# Fitting an antibody to archaeal adenosylmethionine decarboxylase

The surface this antibody Fv covered on archaeal adenosylmethionine decarboxylase was a patch of β-strands bordered by loops and helices. It offered exposed backbone for hydrogen bonding, a few hydrophobic side chains, and several lysines and arginines.

Target sequence: MNGQHFILDAVCGTEERAKLDDEKLMQKVLSELPDVIKMNKLAAPFIVRGAEHNPGLTGVAIIETSNIVLHTFTETGKFSLDIFSVRQIDEEKVLEYMREKFNFKILRRNMFERL

Starting Fv: VH: QVQLVQSGAEVKKPGASVKVSCKASGYTLTDYLLSWVRQAPGQGLEWMGVIIGPDYTFYAQKLQGRVTMTTDTSTSTAYMELRSLRSDDTAVYYCARDDGLSMAVWGQGTTVTVSS VL: DIQMTQSPSSLSASVGDRVTITCRASEDITNYLSWYQQKPGKAPKLLIYAASKLQTGVPSRFSGSGSGTDFTLTISSLQPEDFATYYCQQSYSLDTFGQGTKLEIK

This is the structural model for those sequences.
């Protein structure tokens, strides 16, 4: 049974940069994404605000044998999403979900086999 | 008024380099993406790459290794350098302000001619 | 890479005609599609963004439609100043342009 690692690097539309600093929105995204990839949450997401000289958020969803990490860079509008799962990841459903929350241009995406 | 003004036309020999400038006014250069797009004579538009913020770049695969895009925030100026020029690099080169969705503001274009 | 294919490559039409230009993406780009007009010796001008939204200052005779992979630019009543080359462009990922459609006077 093959797991996967999905990597998404993106830049938000300029008008939406404020969303990348919204702790409630990140909480919602990291609480809902486990359902999108059909995995059980083990804890509430942990979200930490970056230092003043590197503004942005880092959030981690801890899920059964898996994890989701979202990191945002509010000065440039970039974000990085990492999903490691012991199951197959439906990339199109993840992208569909993320596009509902943000307008963005994909800079890079990759799907690697794991385990 | 948002405006992008590019450097003047250049004539180069094969193997040389060219560096085109793009001066932004009416906005803070690093608040938007900046894309570079070229157009060979009688041909369509070809995206070359993008710079995000002061120094985060992504280049078209075809140009990887030959192109460098930079900014000088103190002068509000972006630069595109293309190295190891070939005759098929003859084109008009544009910079364009990019909001991540579309390119609403373009420079006037810089003609680069590569000939023996 | 997302490839963008325009049809037709060229088109002849008369003032007052309704003109339709199509663009097809090699994969689903949702509505991340823009249309540009370019006249000889000039930079491209943005007409339509997000598949169907009219850029400020662009005449209402221009409209865009489509989602997913198939997109259309329509000029409802062609004017003399509309003879130009038209490009589509996706912004779903790293940008790519269609090859262009040249609109000529008949």
């Amino acid at each position: 049974m093959n797991g996967q690692h999905f990597i998404l690097d993106a830049v938000c539309g300029t008008e939406e940069r404020a969303k990348l600093d919204d702790e409630k929105l990140m909480q919602k995204v990291l609480s809902e994404l486990p359902d999108v990839i059909k995995m059980n949450k083990l804890a509430a997401p942990f979200i930490v605000r970056g230092a003043e000289h590197n503004p942005g958020l880092t959030g981690v969803a801890i899920i059964e044998t898996s994890n989701i990490v979202l990191h945002t860079f509010t000065e440039t509008g970039k974000f990085s999403l990492d999903i490691f799962s012991v199951r197959q990841i439906d990339e199109e459903k993840v992208l569909e979900y993320m596009r509902e929350k943000f307008n963005f241009k994909i800079l890079r995406r990759n799907m690697f086999e794991r385990l | 008024q948002v405006q992008l003004v590019q450097s003047g036309a250049e004539v180069k020999k094969p193997g040389a380099s060219v560096k085109v400038s793009c001066k932004a006014s009416g906005y803070t250069l690093t608040d938007y993406l900046l894309s570079w797009v070229r157009q060979a004579p009688g041909q369509g538009l070809e995206w070359m790459g993008v710079i995000i913020g002061p120094d985060y770049t992504f280049y078209a695969q075809k140009l990887q290794g030959r192109v460098t895009m930079t900014t000088d925030t103190s002068t509000s100026t972006a630069y595109m350098e293309l190295r190891s020029l070939r005759s098929d690099d003859t084109a008009v080169y544009y910079c364009a302000r990019d909001d991540g969705l579309s390119m609403a503001v373009w420079g006037q274009g810089t003609t680069v001619t590569v000939s023996s | 890479d997302i490839q963008m294919t325009q049809s037709p490559s060229s088109l002849s039409a008369s003032v007052g005609d309704r003109v339709t230009i199509t663009c097809r993406a090699s994969e689903d780009i949702t509505n991340y599609l823009s249309w540009y007009q370019q006249k000889p010796g000039k930079a491209p001008k943005l007409l339509i963004y997000a598949a169907s939204k009219l850029q400020t200052g662009v005449p209402s005779r221009f409209s865009g439609s489509g989602s997913g992979t198939d997109f259309t630019l329509t000029i409802s009543s062609l004017q003399p100043e509309d003879f130009a080359t038209y490009y589509c462009q996706q912004s779903y990922s790293l940008d790519t342009f269609g090859q262009g459609t040249k609109l000529e006077i008949k």

All structures and changes in binding came from computational prediction, with nothing measured at the bench. Numbering runs sequentially along each chain rather than following an antibody scheme. Antibody residues are marked VH or VL, and unmarked residues belong to the target.

At the start, VL Y92 and VL L94 made backbone hydrogen bonds with target I106, VL D95 paired with K105, and VL Y32 engaged R99, N103 and F104. The VH loops covered V11, T14, K78 and L107. Each mutant was built from and compared with the best design so far, called the reference.

## 1. VL S91H

VL S91H was predicted to diminish binding. This CDR-L3 serine only grazed F104 and K105, and histidine did no more. VH D98 gained a salt bridge to K105, but packing was lost between VH F58 and R108 and between VL S93 and I106. The ring may have disturbed its neighbours while contributing little itself.

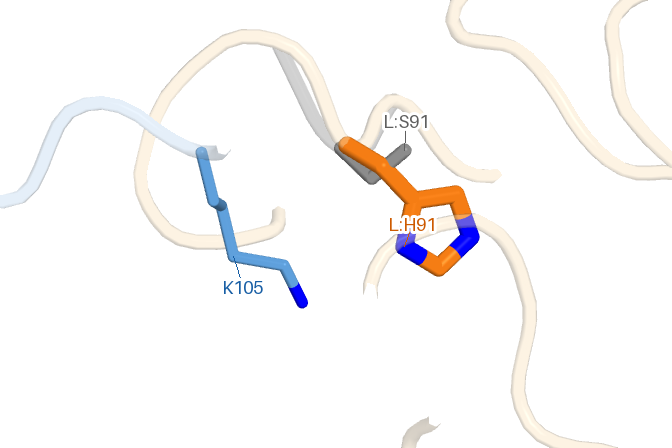
VL S91H near K105, with the old side chain in gray, the new one in orange and the target in blue. Here and below, any dashes link polar atoms that lie close in one sampled model; some don't hold up in repeat predictions, and the text doesn't count them.

## 2. VL Y32W and VL S93A

With VL Y32W and VL S93A, predicted binding was weaker. The CDR-L1 tyrosine had hydrogen-bonded to R99, N103 and the F104 backbone, whereas tryptophan merely lay against them. In CDR-L3, alanine loosened the contact with I106. The lost hydrogen bonds were a plausible cause, although the replacements were not separated.

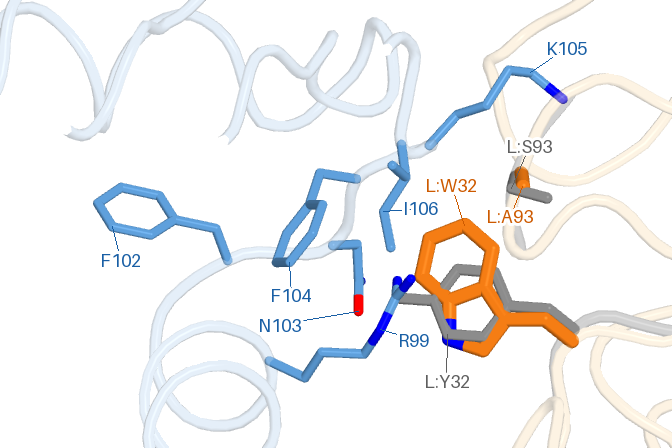
VL Y32W and VL S93A with target R99, N103, F104 and I106.

## 3. VH Y32N and VL S91Y

Combining VH Y32N with VL S91Y lowered predicted affinity. In CDR-H1, the small asparagine gave up the ring's packing against T14, while the new VL tyrosine hardly reached K105. As with histidine at VL 91, the VH D98 salt bridge to K105 appeared and VL S93 stopped packing against I106.

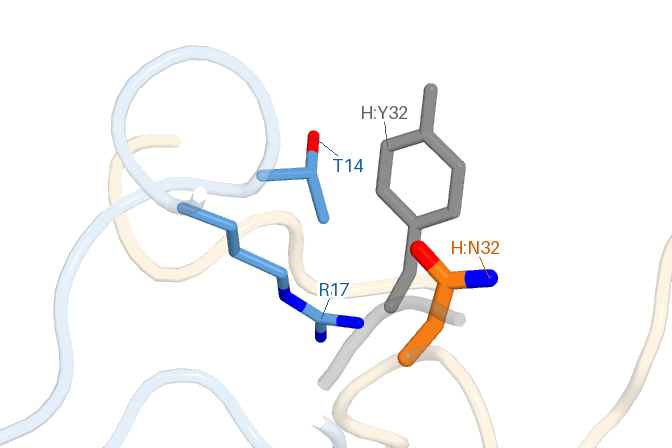
VH Y32N beside target T14 and R17.

## 4. VL E27R and VL S93A

The mutant carrying VL E27R and VL S93A was predicted to bind better and became the reference. The CDR-L1 glutamate had formed a salt bridge with R109. Arginine paired with E92 instead, although this left it near the like charge of R109. Alanine again made only glancing contact with K105 and I106. These contacts did not clearly explain the gain, and neither replacement could be credited alone.

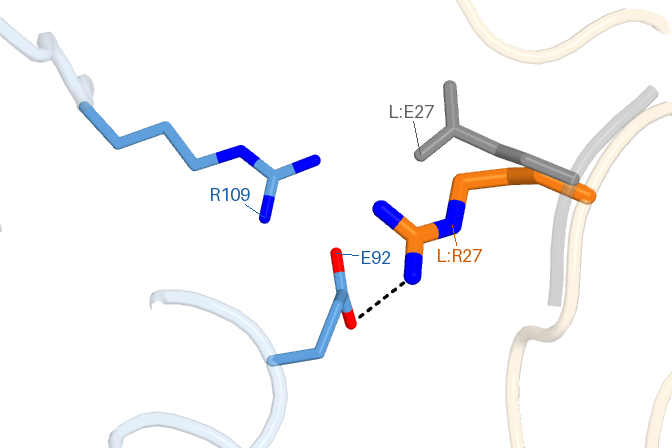
VL E27R with target E92 and R109.

## 5. VH L33F and VH G100L

VH L33F with VH G100L was predicted to be strongly deleterious. Phenylalanine kept the contact with V11, and the new CDR-H3 leucine pressed against N103, F104 and K105. However, the glycine's backbone hydrogen bond to K105 disappeared, as did the one between VH D99 and T14. Added bulk probably shifted CDR-H3, costing more than the new packing returned.

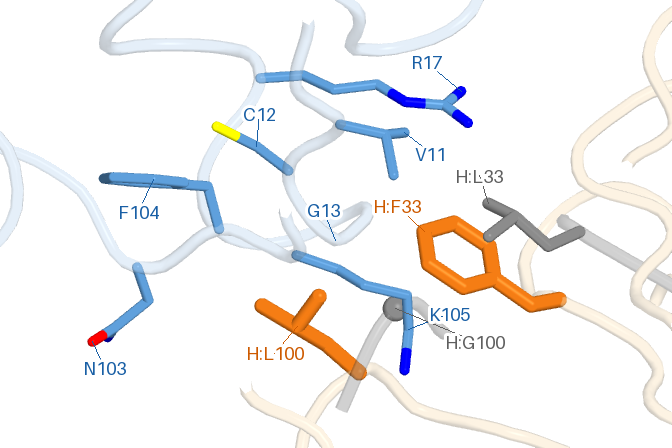
VH G100L and VH L33F with target V11, N103, F104 and K105.

## 6. VL Y92L and VL D95F

After VL Y92L and VL D95F, predicted binding was far weaker. In the reference, the tyrosine lay against R99 and I106, and the aspartate countered the charge of K105. The mutant could not be placed reliably on the target, so its contacts were unknown. At least one of the original CDR-L3 side chains therefore seemed important.

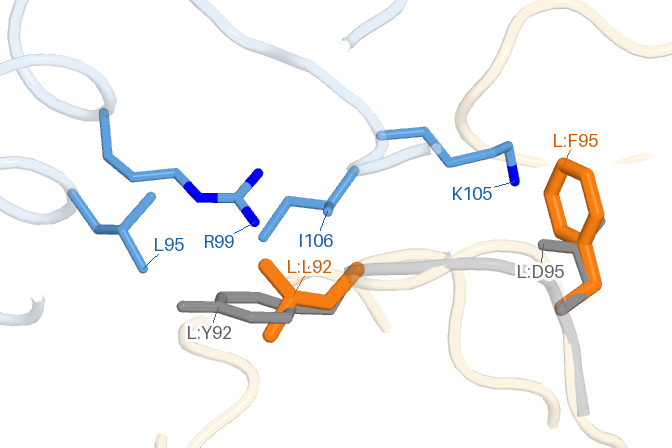
VL Y92L and VL D95F, overlaid on the reference pose, near target R99, K105 and I106.

## 7. VH Y56D and VH F58Y

Together, VH Y56D and VH F58Y were predicted to boost binding, and both were carried forward. The original CDR-H2 rings had offered only packing. Aspartate now added a salt bridge to K78, while tyrosine hydrogen-bonded to the same lysine and stayed against L107. Giving K78 polar partners apparently outweighed the loss of R108 packing and of backbone hydrogen bonds to T14 and R17.

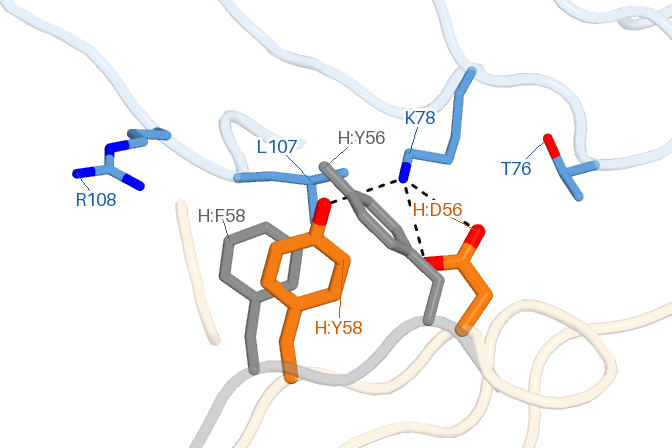
VH Y56D and VH F58Y around target K78, L107 and R108.

## 8. VH D31N and VL Y92F

Predicted affinity was lower with VH D31N and VL Y92F. The CDR-H1 position went from brushing T14 and R17 to making a backbone hydrogen bond with R17, and phenylalanine preserved the tyrosine's interactions with R99 and I106. A negative charge and a hydroxyl had been removed, but the contacts did not account for the decline.

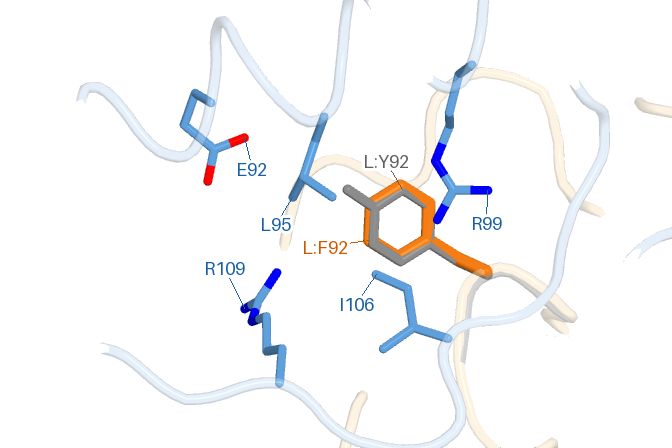
VL Y92F among target E92, R99 and I106.

## 9. VH L33F

On its own, VH L33F was predicted to be deleterious. Like leucine, the ring rested on V11, and it also reached T14. Meanwhile VH Y32 lost its packing against T14, VH L101 left N103, and VH G100 lost its hydrogen bond to K105, though VL A93 gained one. Phenylalanine seemed too large to fit without moving its neighbours.

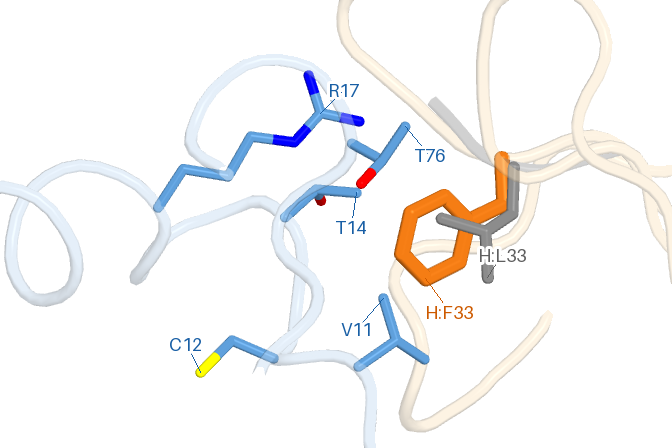
VH L33F near target V11 and T14.

## 10. VL Y32N and VL L94R

The VL Y32N and VL L94R mutant was predicted to bind much worse. Asparagine retained the hydrogen bond to the F104 backbone but no longer engaged R99 or N103. Arginine found no lasting partner, where leucine had covered L107 and paired its backbone with I106. A positive charge was probably a poor match for this hydrophobic spot in basic surroundings, though either replacement could have driven the loss.

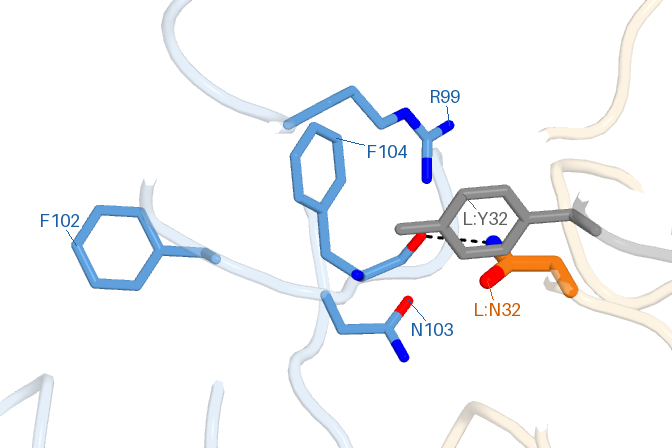
VL Y32N with target R99, N103 and F104.

## 11. VH G100A

VH G100A raised predicted affinity, giving a new reference. Alanine kept the glycine's backbone hydrogen bond to K105, and neighbouring VH L101 gained contact with G13. A methyl group restricts backbone freedom while taking little room, so it may have steadied CDR-H3 without the disruption seen in the mutant containing leucine here.

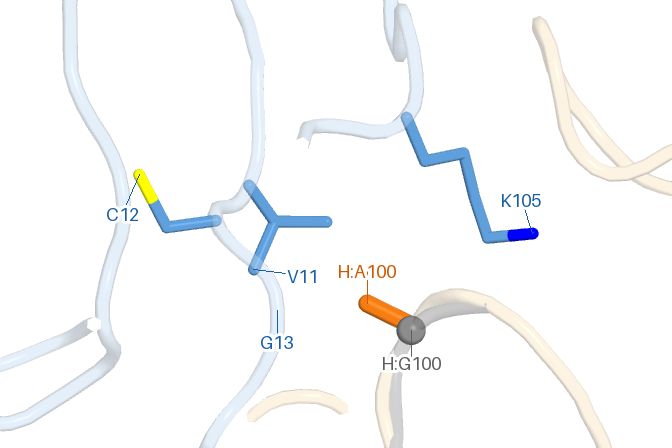
VH G100A near target G13 and K105.

## 12. VH P54T

VH P54T was predicted to be roughly neutral and was not kept. Neither proline nor threonine made persistent contact with the target from this CDR-H2 position. Elsewhere, backbone hydrogen bonds to T14 and R17 appeared while some packing against T14 and K78 was lost, perhaps cancelling out.

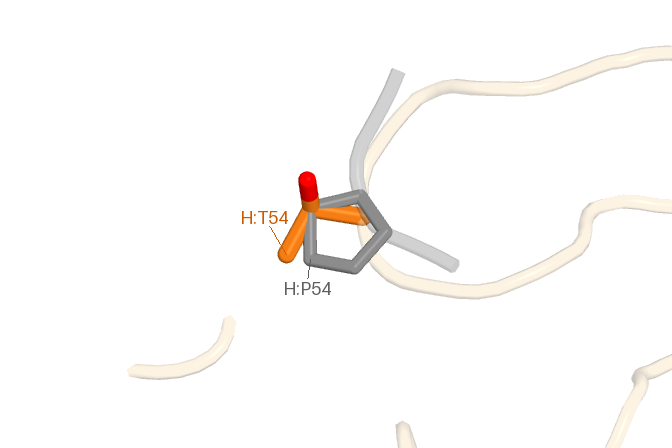
VH P54T, with no target residue close enough to show.

## 13. VL S91E and VL A93K

Introducing VL S91E and VL A93K made predicted binding much weaker. Both positions had previously only skimmed the target. Now glutamate formed a salt bridge with K105 and lysine leaned on I106. Across the interface, however, VH Y32 lost packing against T14, VH D99 lost its backbone pairing with T14, and VH Y58 lost packing against K78. The local gains may have come at the expense of the VH fit.

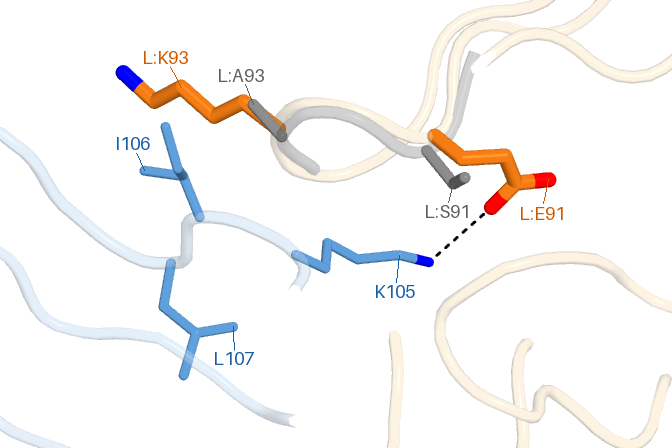
VL S91E and VL A93K along target K105, I106 and L107.

## 14. VL A93W

VL A93W was predicted to diminish binding. Tryptophan covered I106 and R109, where alanine had made little contact. Yet VH A100 lost its hydrogen bond to K105, and VH packing against T14 and K78 was reduced. Again, extra bulk in CDR-L3 appeared to unsettle the other chain.

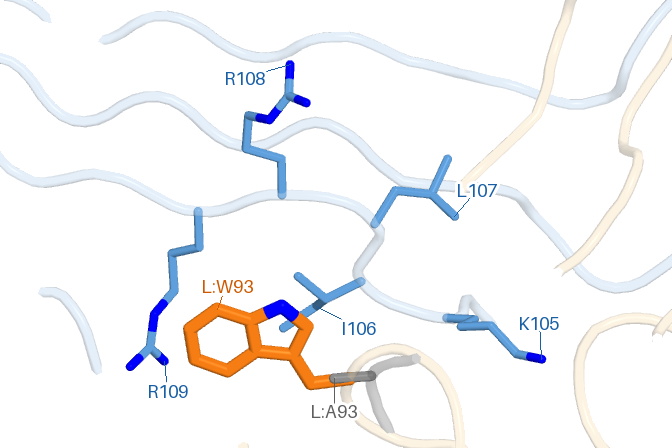
VL A93W beside target I106 and R109.

## 15. VH I52L and VL Y32F

With VH I52L and VL Y32F, the Fv was predicted to bind worse. Leucine kept the CDR-H2 contacts with V11 and K78 but missed T76 and L107. Phenylalanine still lay against R99 and N103, without any of the tyrosine's hydrogen bonds. Both conservative replacements removed interactions, so either could have contributed.

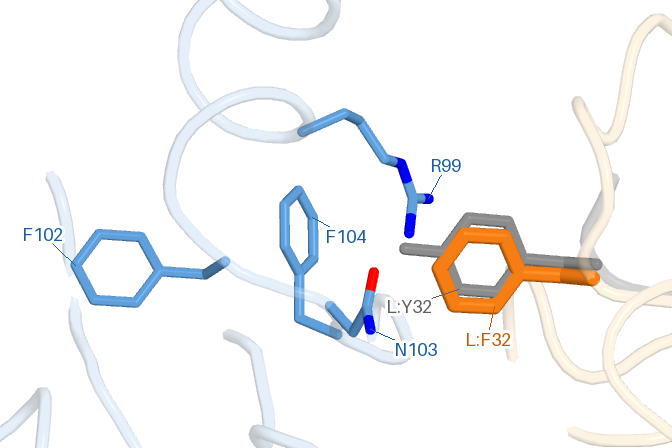
VL Y32F with target R99, N103 and F104.

## What the predictions favored

The best design was mutant 11, which combined VH Y56D, VH F58Y, VH G100A, VL E27R and VL S93A. Its predicted binding was far stronger than that of the starting Fv, and its interface was modelled with confidence.

Final Fv: VH: QVQLVQSGAEVKKPGASVKVSCKASGYTLTDYLLSWVRQAPGQGLEWMGVIIGPDDTYYAQKLQGRVTMTTDTSTSTAYMELRSLRSDDTAVYYCARDDALSMAVWGQGTTVTVSS VL: DIQMTQSPSSLSASVGDRVTITCRASRDITNYLSWYQQKPGKAPKLLIYAASKLQTGVPSRFSGSGSGTDFTLTISSLQPEDFATYYCQQSYALDTFGQGTKLEIK

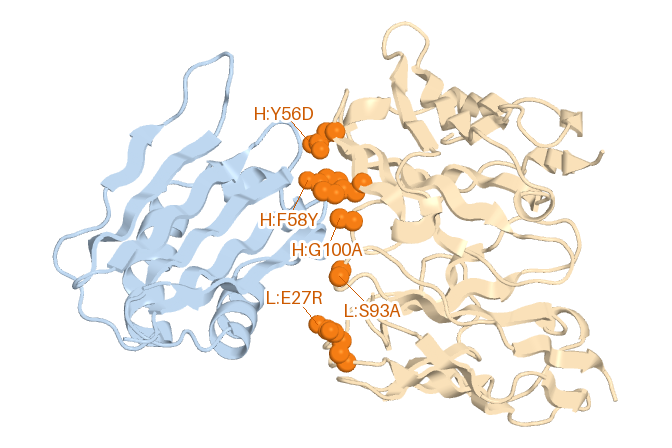
The final complex, with the target in pale blue, the Fv in pale orange and the replaced side chains as orange spheres.

On the VL side, the predictions favored backbone pairing with I106 through VL Y92 and VL L94, a hydrophobic side chain at VL 94 for L107, and an acid at VL 95 for K105. Tyrosine at VL 32 supplied both packing and hydrogen bonds, although its alternatives were only tested in pairs. The role of VL R27 was less certain, because its salt bridge to E92 was absent from the final model.

On the VH side, they favored aspartate at VH 56 together with tyrosine at VH 58 around K78, aliphatic VH L33 and VH I52 over V11, and a small alanine at VH 100 beside K105. VH Y32 and the VH D99 backbone held T14.

The models argued against large side chains at VL 91, VL 93 and VH 100, and against phenylalanine at VH 33. On this surface, new contacts from added bulk repeatedly came with losses elsewhere and lower predicted affinity.